Antibody replacements against a HicB-like antitoxin

The antibody covered a face of the HicB-like antitoxin domain protein from Macrococcus made up of strands with exposed aromatic and charged side chains, an adjoining helix and a loop.

Target: MERLHTNILYTADVHKENGRYWANFVEIPEAFSEADTKEALYENLIEALDVHILSLIDLGEDYPKPLNNAEDEVKGDFYMTIPMSLDRIIHSKSPKYDRRNVTIPHYLNKLAKERNIEVSKVLREALEKELLHN

Starting antibody Fv: VH: EVQLQQSGPELVKPGASVKISCKASGYTFIFYFMNWVKQSHGKSLEWIGDINPLQGFTSYNQKFKARATLTVDKSSSTAYMELRSLTSEDSAVYYCVKILTELHFFSGMDVWGTGTTVTVSS VL: DIVMTQSPASLAVSLGQRATISCRASKSVELHGYNLLHWYQQKPGQPPKLLIYLASNLESGVPVRFSGSGSGTDFTLNIHPVEEEDVATYYCQHKSRFSATFGSGTKLEIK

This is the structural model for those sequences.
């Protein structure tokens, strides 16, 4: 069972040009960002990685997994290790919703109503746990 | 097939602005920078700048930085270049251009748009 | 900030002969083992077409009679043998992340 909350570490190949920074990922060259400082670059790279992987998921495509020793493929001035979390990506998503008729045991339905359980949320979280792993 | 379809010719007066569109198709728009290039009569090619469609970051040639604005509309896969305070020196063909390879930030410009002729008449 | 100086401005070559076009950068265009220098062909009424990227790599669909060489500041485009369809203007270009500069172009004609 894949761990939804596990950080997966990708390697950014970082270049310095005229006092500014740009980078793309060794594992995902199309994912790139830039900034005036290393600190801003780190945050911008997290966002770029998240959006890129979300776009691949939305297209129904597999996303690249981290390479062992990806830092050895760095061609720029230095590398950064950037975390990706499926949990973070899923919580940032604004999905389209479909309706699906389901059958659940009467006692669970009764208890869920008594406890004011958001049944759609519980179902979504359970499906995400089953379907989204690295 | 990758295509960059640009808006039609523009005839404008000095001091006016122009906004050129570039509709992209055949690839995932947000994964690649869009570049803009000016070609003046007599063969000069000048890079105006580029835009990262994913996060909206832009870079400009200093010559154009005060007068040019690059934007994108991700939902329609369309890039825009606005050039303000036009003079007769701005009469040219303007191209949108993308780089297809994974090293695209410093690789060659391999897909060129159809071109937009701008004529600034006094 | 890099100035690209291209020579000659025009060139007339007999069919079947060699055309040699030079491009010089005001400072090195090398970045981490790559020469960030590209060559384009532009025929009348058409947008430019990429021929060679990173100094020496032939773009897909470009005939092998085109070749690029050089490093650092001095680069050369060779066309051998020259054919009638090669009548065009040729441009070199430096591109980094935050800047790009084109050469002034070389017009190739057949004698």
């Amino acid at each position: 069972m894949e761990r939804l909350h596990t950080n997966i570490l990708y390697t950014a190949d970082v270049h310095k040009e005229n006092g500014r920074y740009w980078a793309n990922f060794v594992e995902i060259p199309e994912a790139f960002s830039e900034a005036d400082t290393k600190e801003a670059l780190y945050e911008n790279l997290i966002e770029a990685l998240d959006v890129h992987i979300l776009s691949l998921i939305d297209l129904g495509e597999d996303y690249p997994k981290p390479l062992n020793n990806a830092e050895d493929e760095v061609k720029g001035d230095f590398y950064m290790t950037i975390p990706m979390s499926l949990d973070r990506i899923i919580h940032s998503k604004s999905p389209k919703y479909d309706r699906r008729n389901v059958t659940i045991p009467h006692y669970l339905n009764k208890l869920a109503k008594e406890r004011n359980i958001e049944v759609s949320k519980v179902l979504r979280e359970a499906l995400e746990k089953e379907l989204l792993h690295n | 097939e990758v295509q960059l379809q640009q808006s039609g010719p523009e005839l404008v007066k000095p001091g006016a602005s122009v906004k050129i569109s570039c509709k992209a198709s055949g690839y995932t728009f947000i994964f690649y920078f869009m570049n803009w290039v000016k070609q003046s009569h007599g063969k000069s090619l000048e890079w105006i700048g580029d835009i990262n469609p994913l996060q909206g970051f832009t870079s400009y040639n200093q010559k154009f930085k005060a007068r040019a604005t690059l934007t994108v509309d991700k939902s329609s896969s369309t890039a825009y270049m606005e050039l303000r305070s036009l003079t007769s020196e701005d009469s040219a063909v303007y191209y949108c251009v993308k780089i297809l390879t994974e090293l695209h930030f410093f690789s060659g410009m391999d897909v060129w748009g159809t071109g937009t002729t701008v004529t600034v008449s006094s | 900030d890099i100035v690209m100086t291209q020579s000659p401005a025009s060139l007339a070559v007999s069919l079947g002969q060699r055309a040699t076009i030079s491009c010089r950068a005001s400072k090195s265009v090398e970045l981490h083992g790559y020469n960030l220098l590209h060559w384009y062909q532009q025929k009348p009424g058409q947008p430019p077409k990429l021929l060679i990227y990173l100094a020496s790599n032939l773009e897909s669909g470009v005939p092998v009679r085109f070749s690029g060489s050089g490093s650092g500041t001095d680069f050369t485009l060779n066309i051998h043998p020259v054919e009638e369809e090669d009548v065009a203007t040729y441009y070199c270009q430096h591109k980094s992340r935050f800047s790009a500069t084109f050469g002034s172009g070389t017009k190739l004609e057949i004698k």

All structures and outcomes were computed, so effects on binding are plausible estimates rather than measurements. Residues are numbered sequentially along each chain. Each mutant was built on and compared with the reference, the best design up to that point.

The first mutant changed heavy-chain phenylalanine 33 to tyrosine and light-chain leucine 31 to phenylalanine. The former had rested on target Phe32, and the latter had grazed target His15. The pair ranked better and became the reference. Tyr33 kept the Phe32 contact and hydrogen-bonded to target Glu34, while light-chain Phe31 packed against target His15 and Trp22. Either the added hydroxyl or the broader ring could have helped.

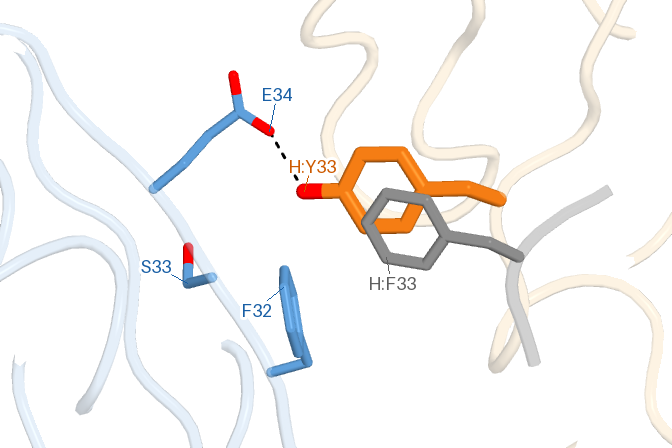
Heavy-chain phenylalanine 33 to tyrosine near target Phe32, Ser33 and Glu34, with the old side chain gray, the new one orange and the target blue. Only one of the repeated predictions is pictured each time, with dashes for its possible hydrogen bonds; the text follows the consensus of the predictions, so the two can differ.

Next came heavy-chain tyrosine 32 to asparagine and glutamate 102 to threonine, neither of which had been in steady contact with the target. These replacements were expected to enhance affinity and were kept. Asn32 only brushed target Phe32, and Thr102 brushed target Pro29 and Glu30. Removing a negative charge near Glu30 may have eased repulsion, although neither change was tested alone.

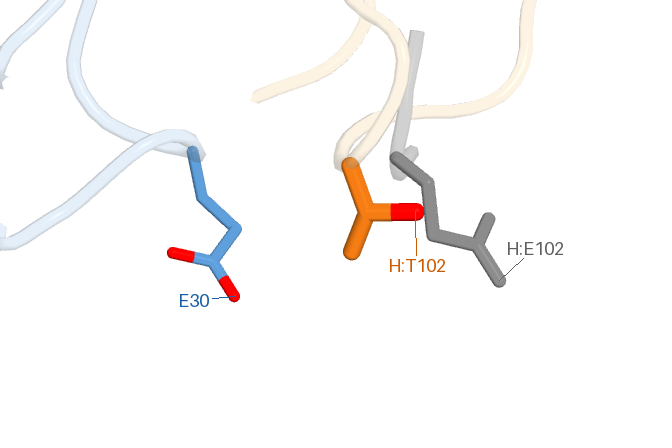
Heavy-chain glutamate 102 to threonine near target Glu30.

Heavy-chain phenylalanine 57 to arginine was combined with threonine 101 to leucine. Phe57 had lain against target Glu34 and Asn44, and Thr101 against target Glu30. This mutant ranked far worse and was dropped. It had no reliable pose, so the cause could not be traced.

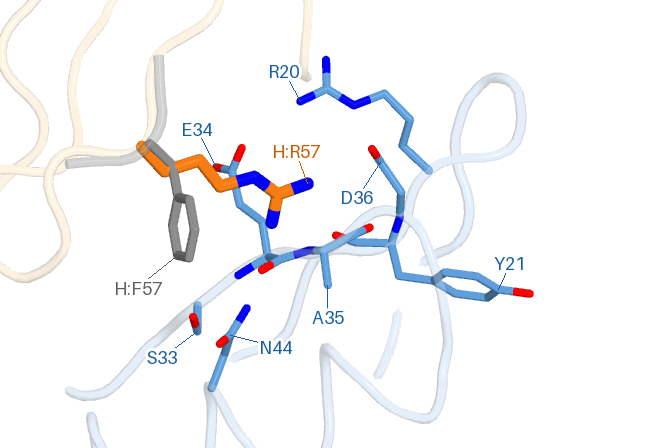
Heavy-chain phenylalanine 57 to arginine, overlaid on the reference pose near target Arg20, Glu34 and Asn44.

Another mutant changed light-chain histidine 32 to asparagine and tyrosine 34 to threonine. His32 had touched target His15 and Gly76 and hydrogen-bonded to Asp77, while Tyr34 had leaned on target Lys75. A reduction in affinity was expected, and the reference stood. Asn32 packed against Lys75 and bonded to its backbone, but Thr34 made no lasting contact. The shorter side chains may have covered this loop less well.

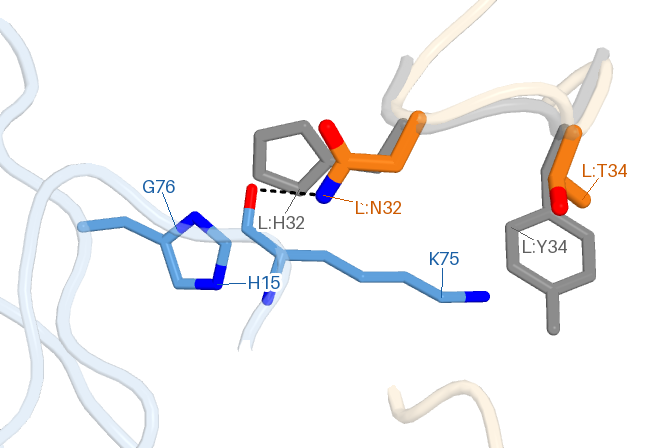
Light-chain histidine 32 to asparagine and tyrosine 34 to threonine near target His15, Lys75 and Gly76, with the old binder overlaid on the new pose.

Light-chain arginine 97 to phenylalanine was paired with phenylalanine 98 to tyrosine. Arg97 had touched target Trp22 and formed a salt bridge with Glu34, and Phe98 had contacted target Glu17, Arg20, Tyr21, Trp22 and Glu34. Both had bonded to Glu17 through their backbones. The ranking hardly moved, and neither replacement was kept. Phe97 gave up the salt bridge but packed against target Trp22, Phe32 and Glu34, while Tyr98 bonded to the Tyr21 backbone instead of Glu17. Gains and losses may have cancelled.

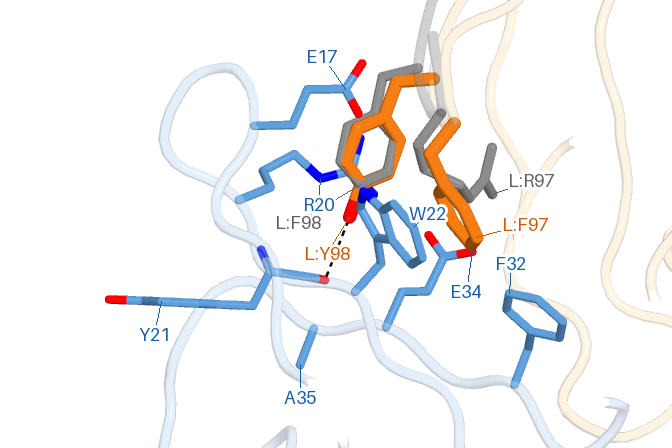
Light-chain arginine 97 to phenylalanine and phenylalanine 98 to tyrosine near target Glu17, Tyr21, Trp22, Phe32 and Glu34.

Heavy-chain asparagine 32 to histidine came with tyrosine 33 to tryptophan. Both old residues had touched target Phe32, the asparagine only lightly, and the tyrosine had bonded to Glu34. The result ranked far worse and was discarded. His32 made no stable contact, and Trp33 retained only Phe32. Light-chain hydrogen bonds to target Glu17 and Asp77 also disappeared. Losing the hydroxyl and adding bulk may have unsettled the interface, though the two replacements were not separated.

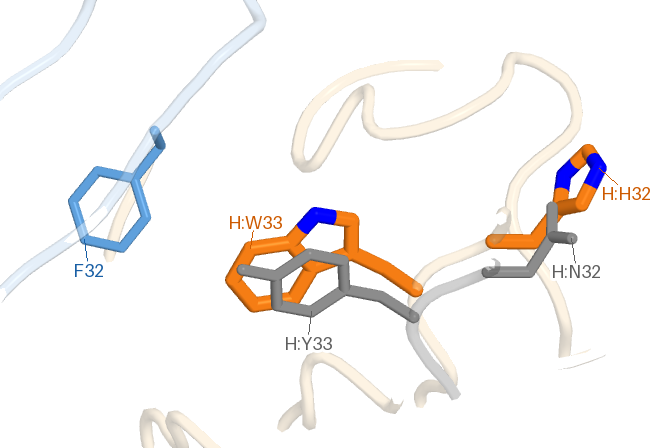
Heavy-chain asparagine 32 to histidine and tyrosine 33 to tryptophan near target Phe32, with the old binder overlaid on the new pose.

Heavy-chain phenylalanine 57 to threonine was then tried alone, removing the ring that lay against target Glu34 and Asn44. It ranked better and gave a new reference. Thr57 hydrogen-bonded to Glu34, as did nearby heavy-chain Asn52, although light-chain His32 lost its contacts with target Gly76 and Asp77. A small hydroxyl-bearing residue probably suited the carboxylate better than a ring and left room for a second donor.

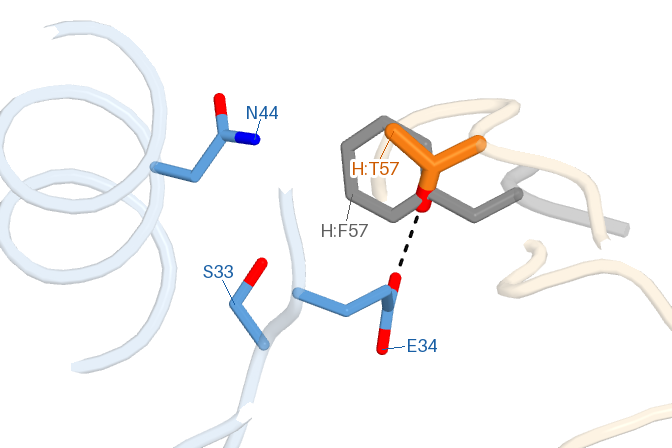
Heavy-chain phenylalanine 57 to threonine near target Ser33, Glu34 and Asn44.

Heavy-chain leucine 54 to tyrosine altered a residue nestled against Ala48 and Val51 on the target helix. It was expected to reduce affinity sharply and was rejected. No dependable pose emerged, but the larger, more polar ring may have fitted this small hydrophobic patch poorly.

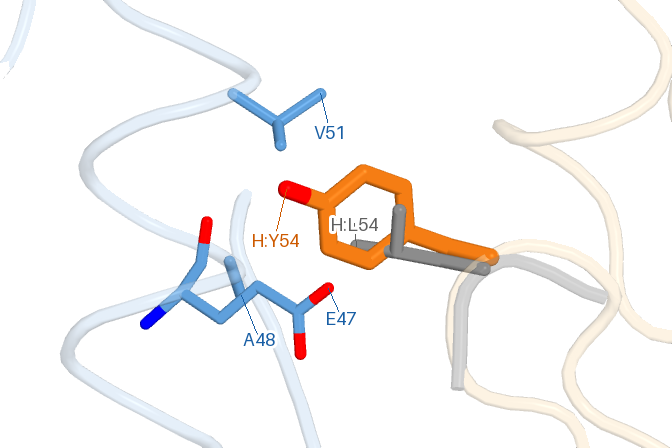
Heavy-chain leucine 54 to tyrosine, overlaid on the reference pose near target Glu47, Ala48 and Val51.

Heavy-chain threonine 101 to isoleucine changed a CDR-H3 residue with no steady target contact in this reference. The mutant ranked far worse, lacked a trustworthy pose and was set aside. Contacts did not explain this, though the small polar residue may have supported the loop's shape.

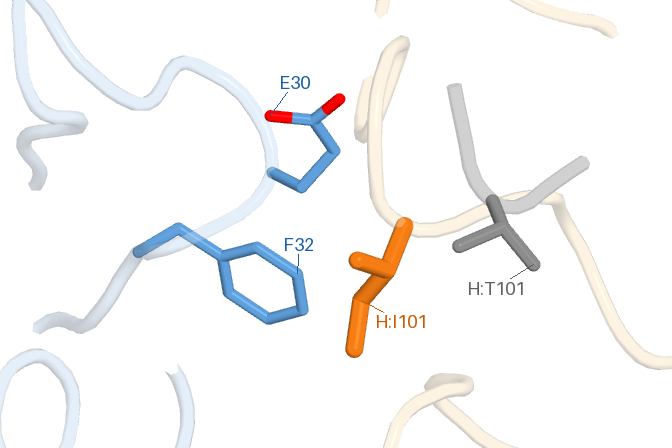
Heavy-chain threonine 101 to isoleucine, overlaid on the reference pose near target Glu30 and Phe32.

Light-chain histidine 32 to asparagine was tested by itself. The histidine now packed against target Lys75 and bonded to its backbone. Expected affinity was essentially unchanged, so histidine stayed. Asn32 kept the packing without the bond, suggesting that the bond mattered little. This also cast suspicion on the Tyr34 replacement in the earlier pair, although the reference had since changed.

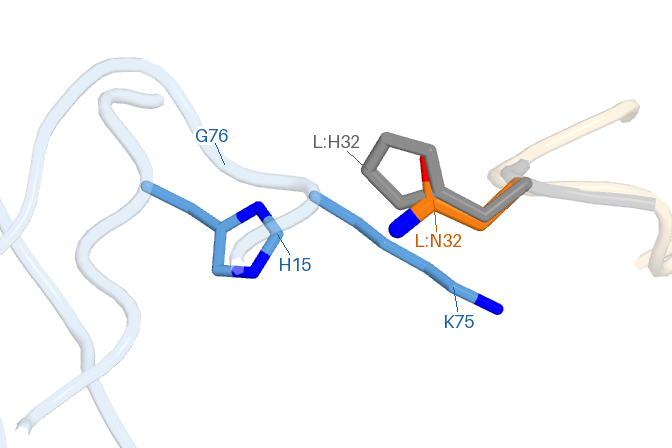
Light-chain histidine 32 to asparagine near target His15, Lys75 and Gly76.

Light-chain histidine 32 to asparagine was then joined by heavy-chain threonine 57 to phenylalanine. The old residues had bonded to the target's Lys75 backbone and Glu34, respectively. Together they ranked worse and were not adopted. Asn32 found a bond to target His15, but neither Phe57 nor heavy-chain Asn52 bonded to Glu34. Since the light-chain replacement alone was neutral, position 57 was the likelier cause.

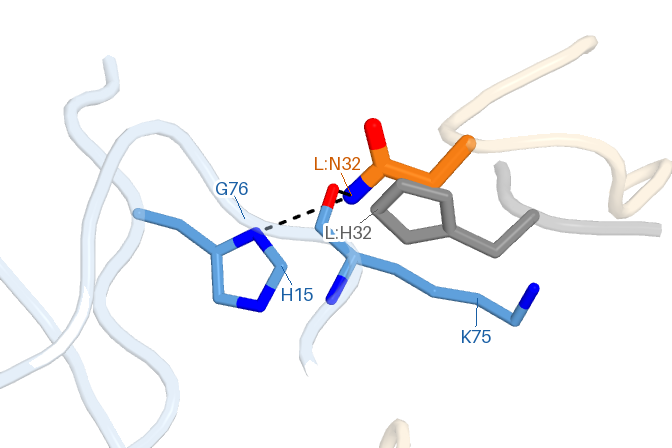
Light-chain histidine 32 to asparagine in the double mutant, near target His15, Lys75 and Gly76.

Heavy-chain threonine 57 to phenylalanine was also paired with glycine 108 to alanine. Thr57 had bonded to target Glu34, whereas Gly108 had no regular contact. This combination was expected to reduce affinity, leaving the reference in place. Ala108 stayed clear of the target, Phe57 returned to Glu34 and Asn44, and the same bonds to Glu34 vanished. That loss again seemed the likely reason, though alanine may have contributed.

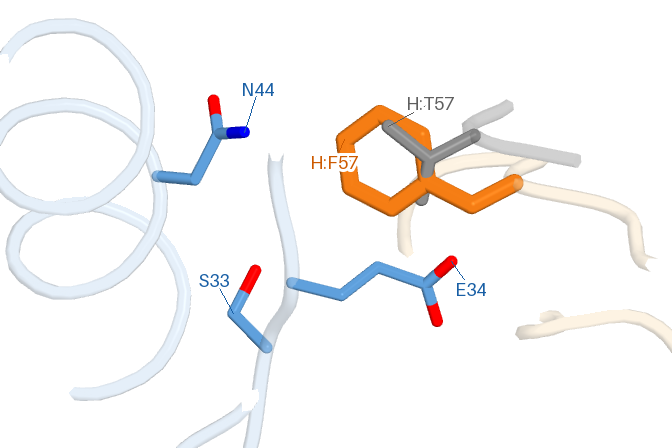
Heavy-chain threonine 57 to phenylalanine near target Ser33, Glu34 and Asn44.

Heavy-chain leucine 54 to alanine accompanied threonine 101 to isoleucine. The leucine had covered target Ala48 and Val51, while the threonine had no firm contact. The mutant ranked far worse, had no convincing pose and was dropped. Ile101 alone had been as damaging, so the effect of alanine remained unknown.

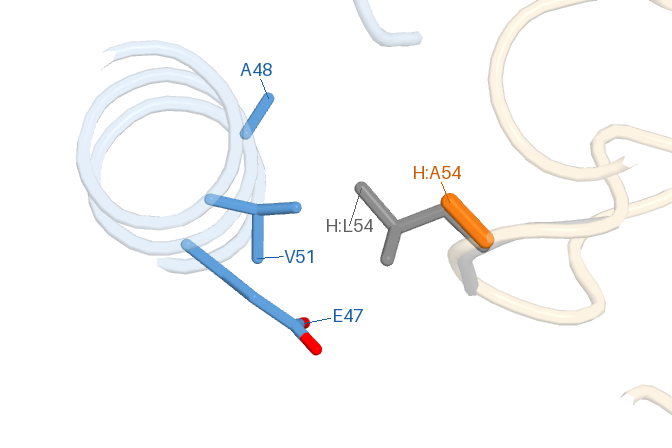
Heavy-chain leucine 54 to alanine, overlaid on the reference pose near target Glu47, Ala48 and Val51.

Heavy-chain leucine 54 to isoleucine substituted an isomer for the side chain on target Ala48 and Val51. A large reduction in affinity was expected, and leucine was retained. Again the pose was unreliable. With tyrosine also poorly tolerated, the site appeared to depend on leucine's particular shape as well as its hydrophobicity.

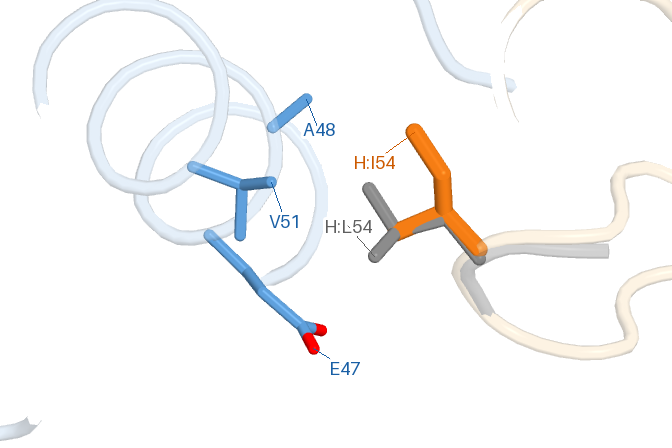
Heavy-chain leucine 54 to isoleucine, overlaid on the reference pose near target Glu47, Ala48 and Val51.

The best design overall carried heavy-chain Asn32, Tyr33, Thr57 and Thr102 with light-chain Phe31. It ranked far better than the start, and its interface was predicted with confidence.

Final antibody Fv: VH: EVQLQQSGPELVKPGASVKISCKASGYTFIFNYMNWVKQSHGKSLEWIGDINPLQGTTSYNQKFKARATLTVDKSSSTAYMELRSLTSEDSAVYYCVKILTTLHFFSGMDVWGTGTTVTVSS VL: DIVMTQSPASLAVSLGQRATISCRASKSVEFHGYNLLHWYQQKPGQPPKLLIYLASNLESGVPVRFSGSGSGTDFTLNIHPVEEEDVATYYCQHKSRFSATFGSGTKLEIK

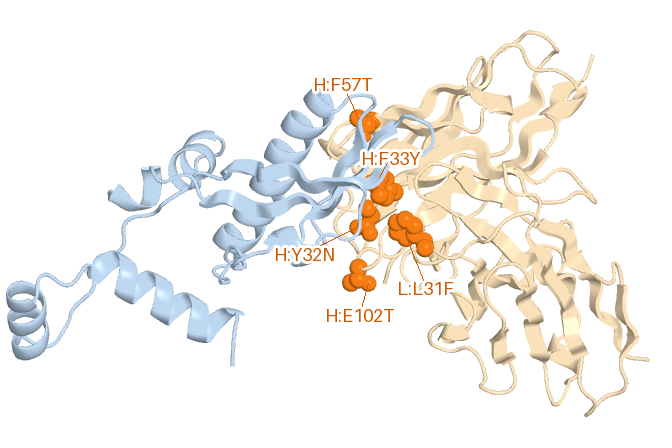
The final complex, with the target pale blue, the binder pale orange and side chains that differ from the start as orange spheres.

Overall, the predictions favored hydrogen-bond donors around target Glu34, supplied by heavy-chain Tyr33, Asn52 and Thr57. Light-chain Arg97 added a salt bridge that appeared replaceable. Target Trp22 was covered by aromatic rings from heavy-chain Phe105 and Phe106 and light-chain Phe31 and Phe98, while light-chain Ser96 and the adjacent backbone bonded to target Glu17. On the helix, heavy-chain Phe31 and Leu54 provided hydrophobic packing, and Gln55 bonded to the target's Asn44 backbone. The predictions argued against tyrosine or isoleucine at heavy-chain 54, phenylalanine at 57 and isoleucine at 101. Less certainly, they disfavored tryptophan at heavy-chain 33 and removal of the light-chain Tyr34 ring.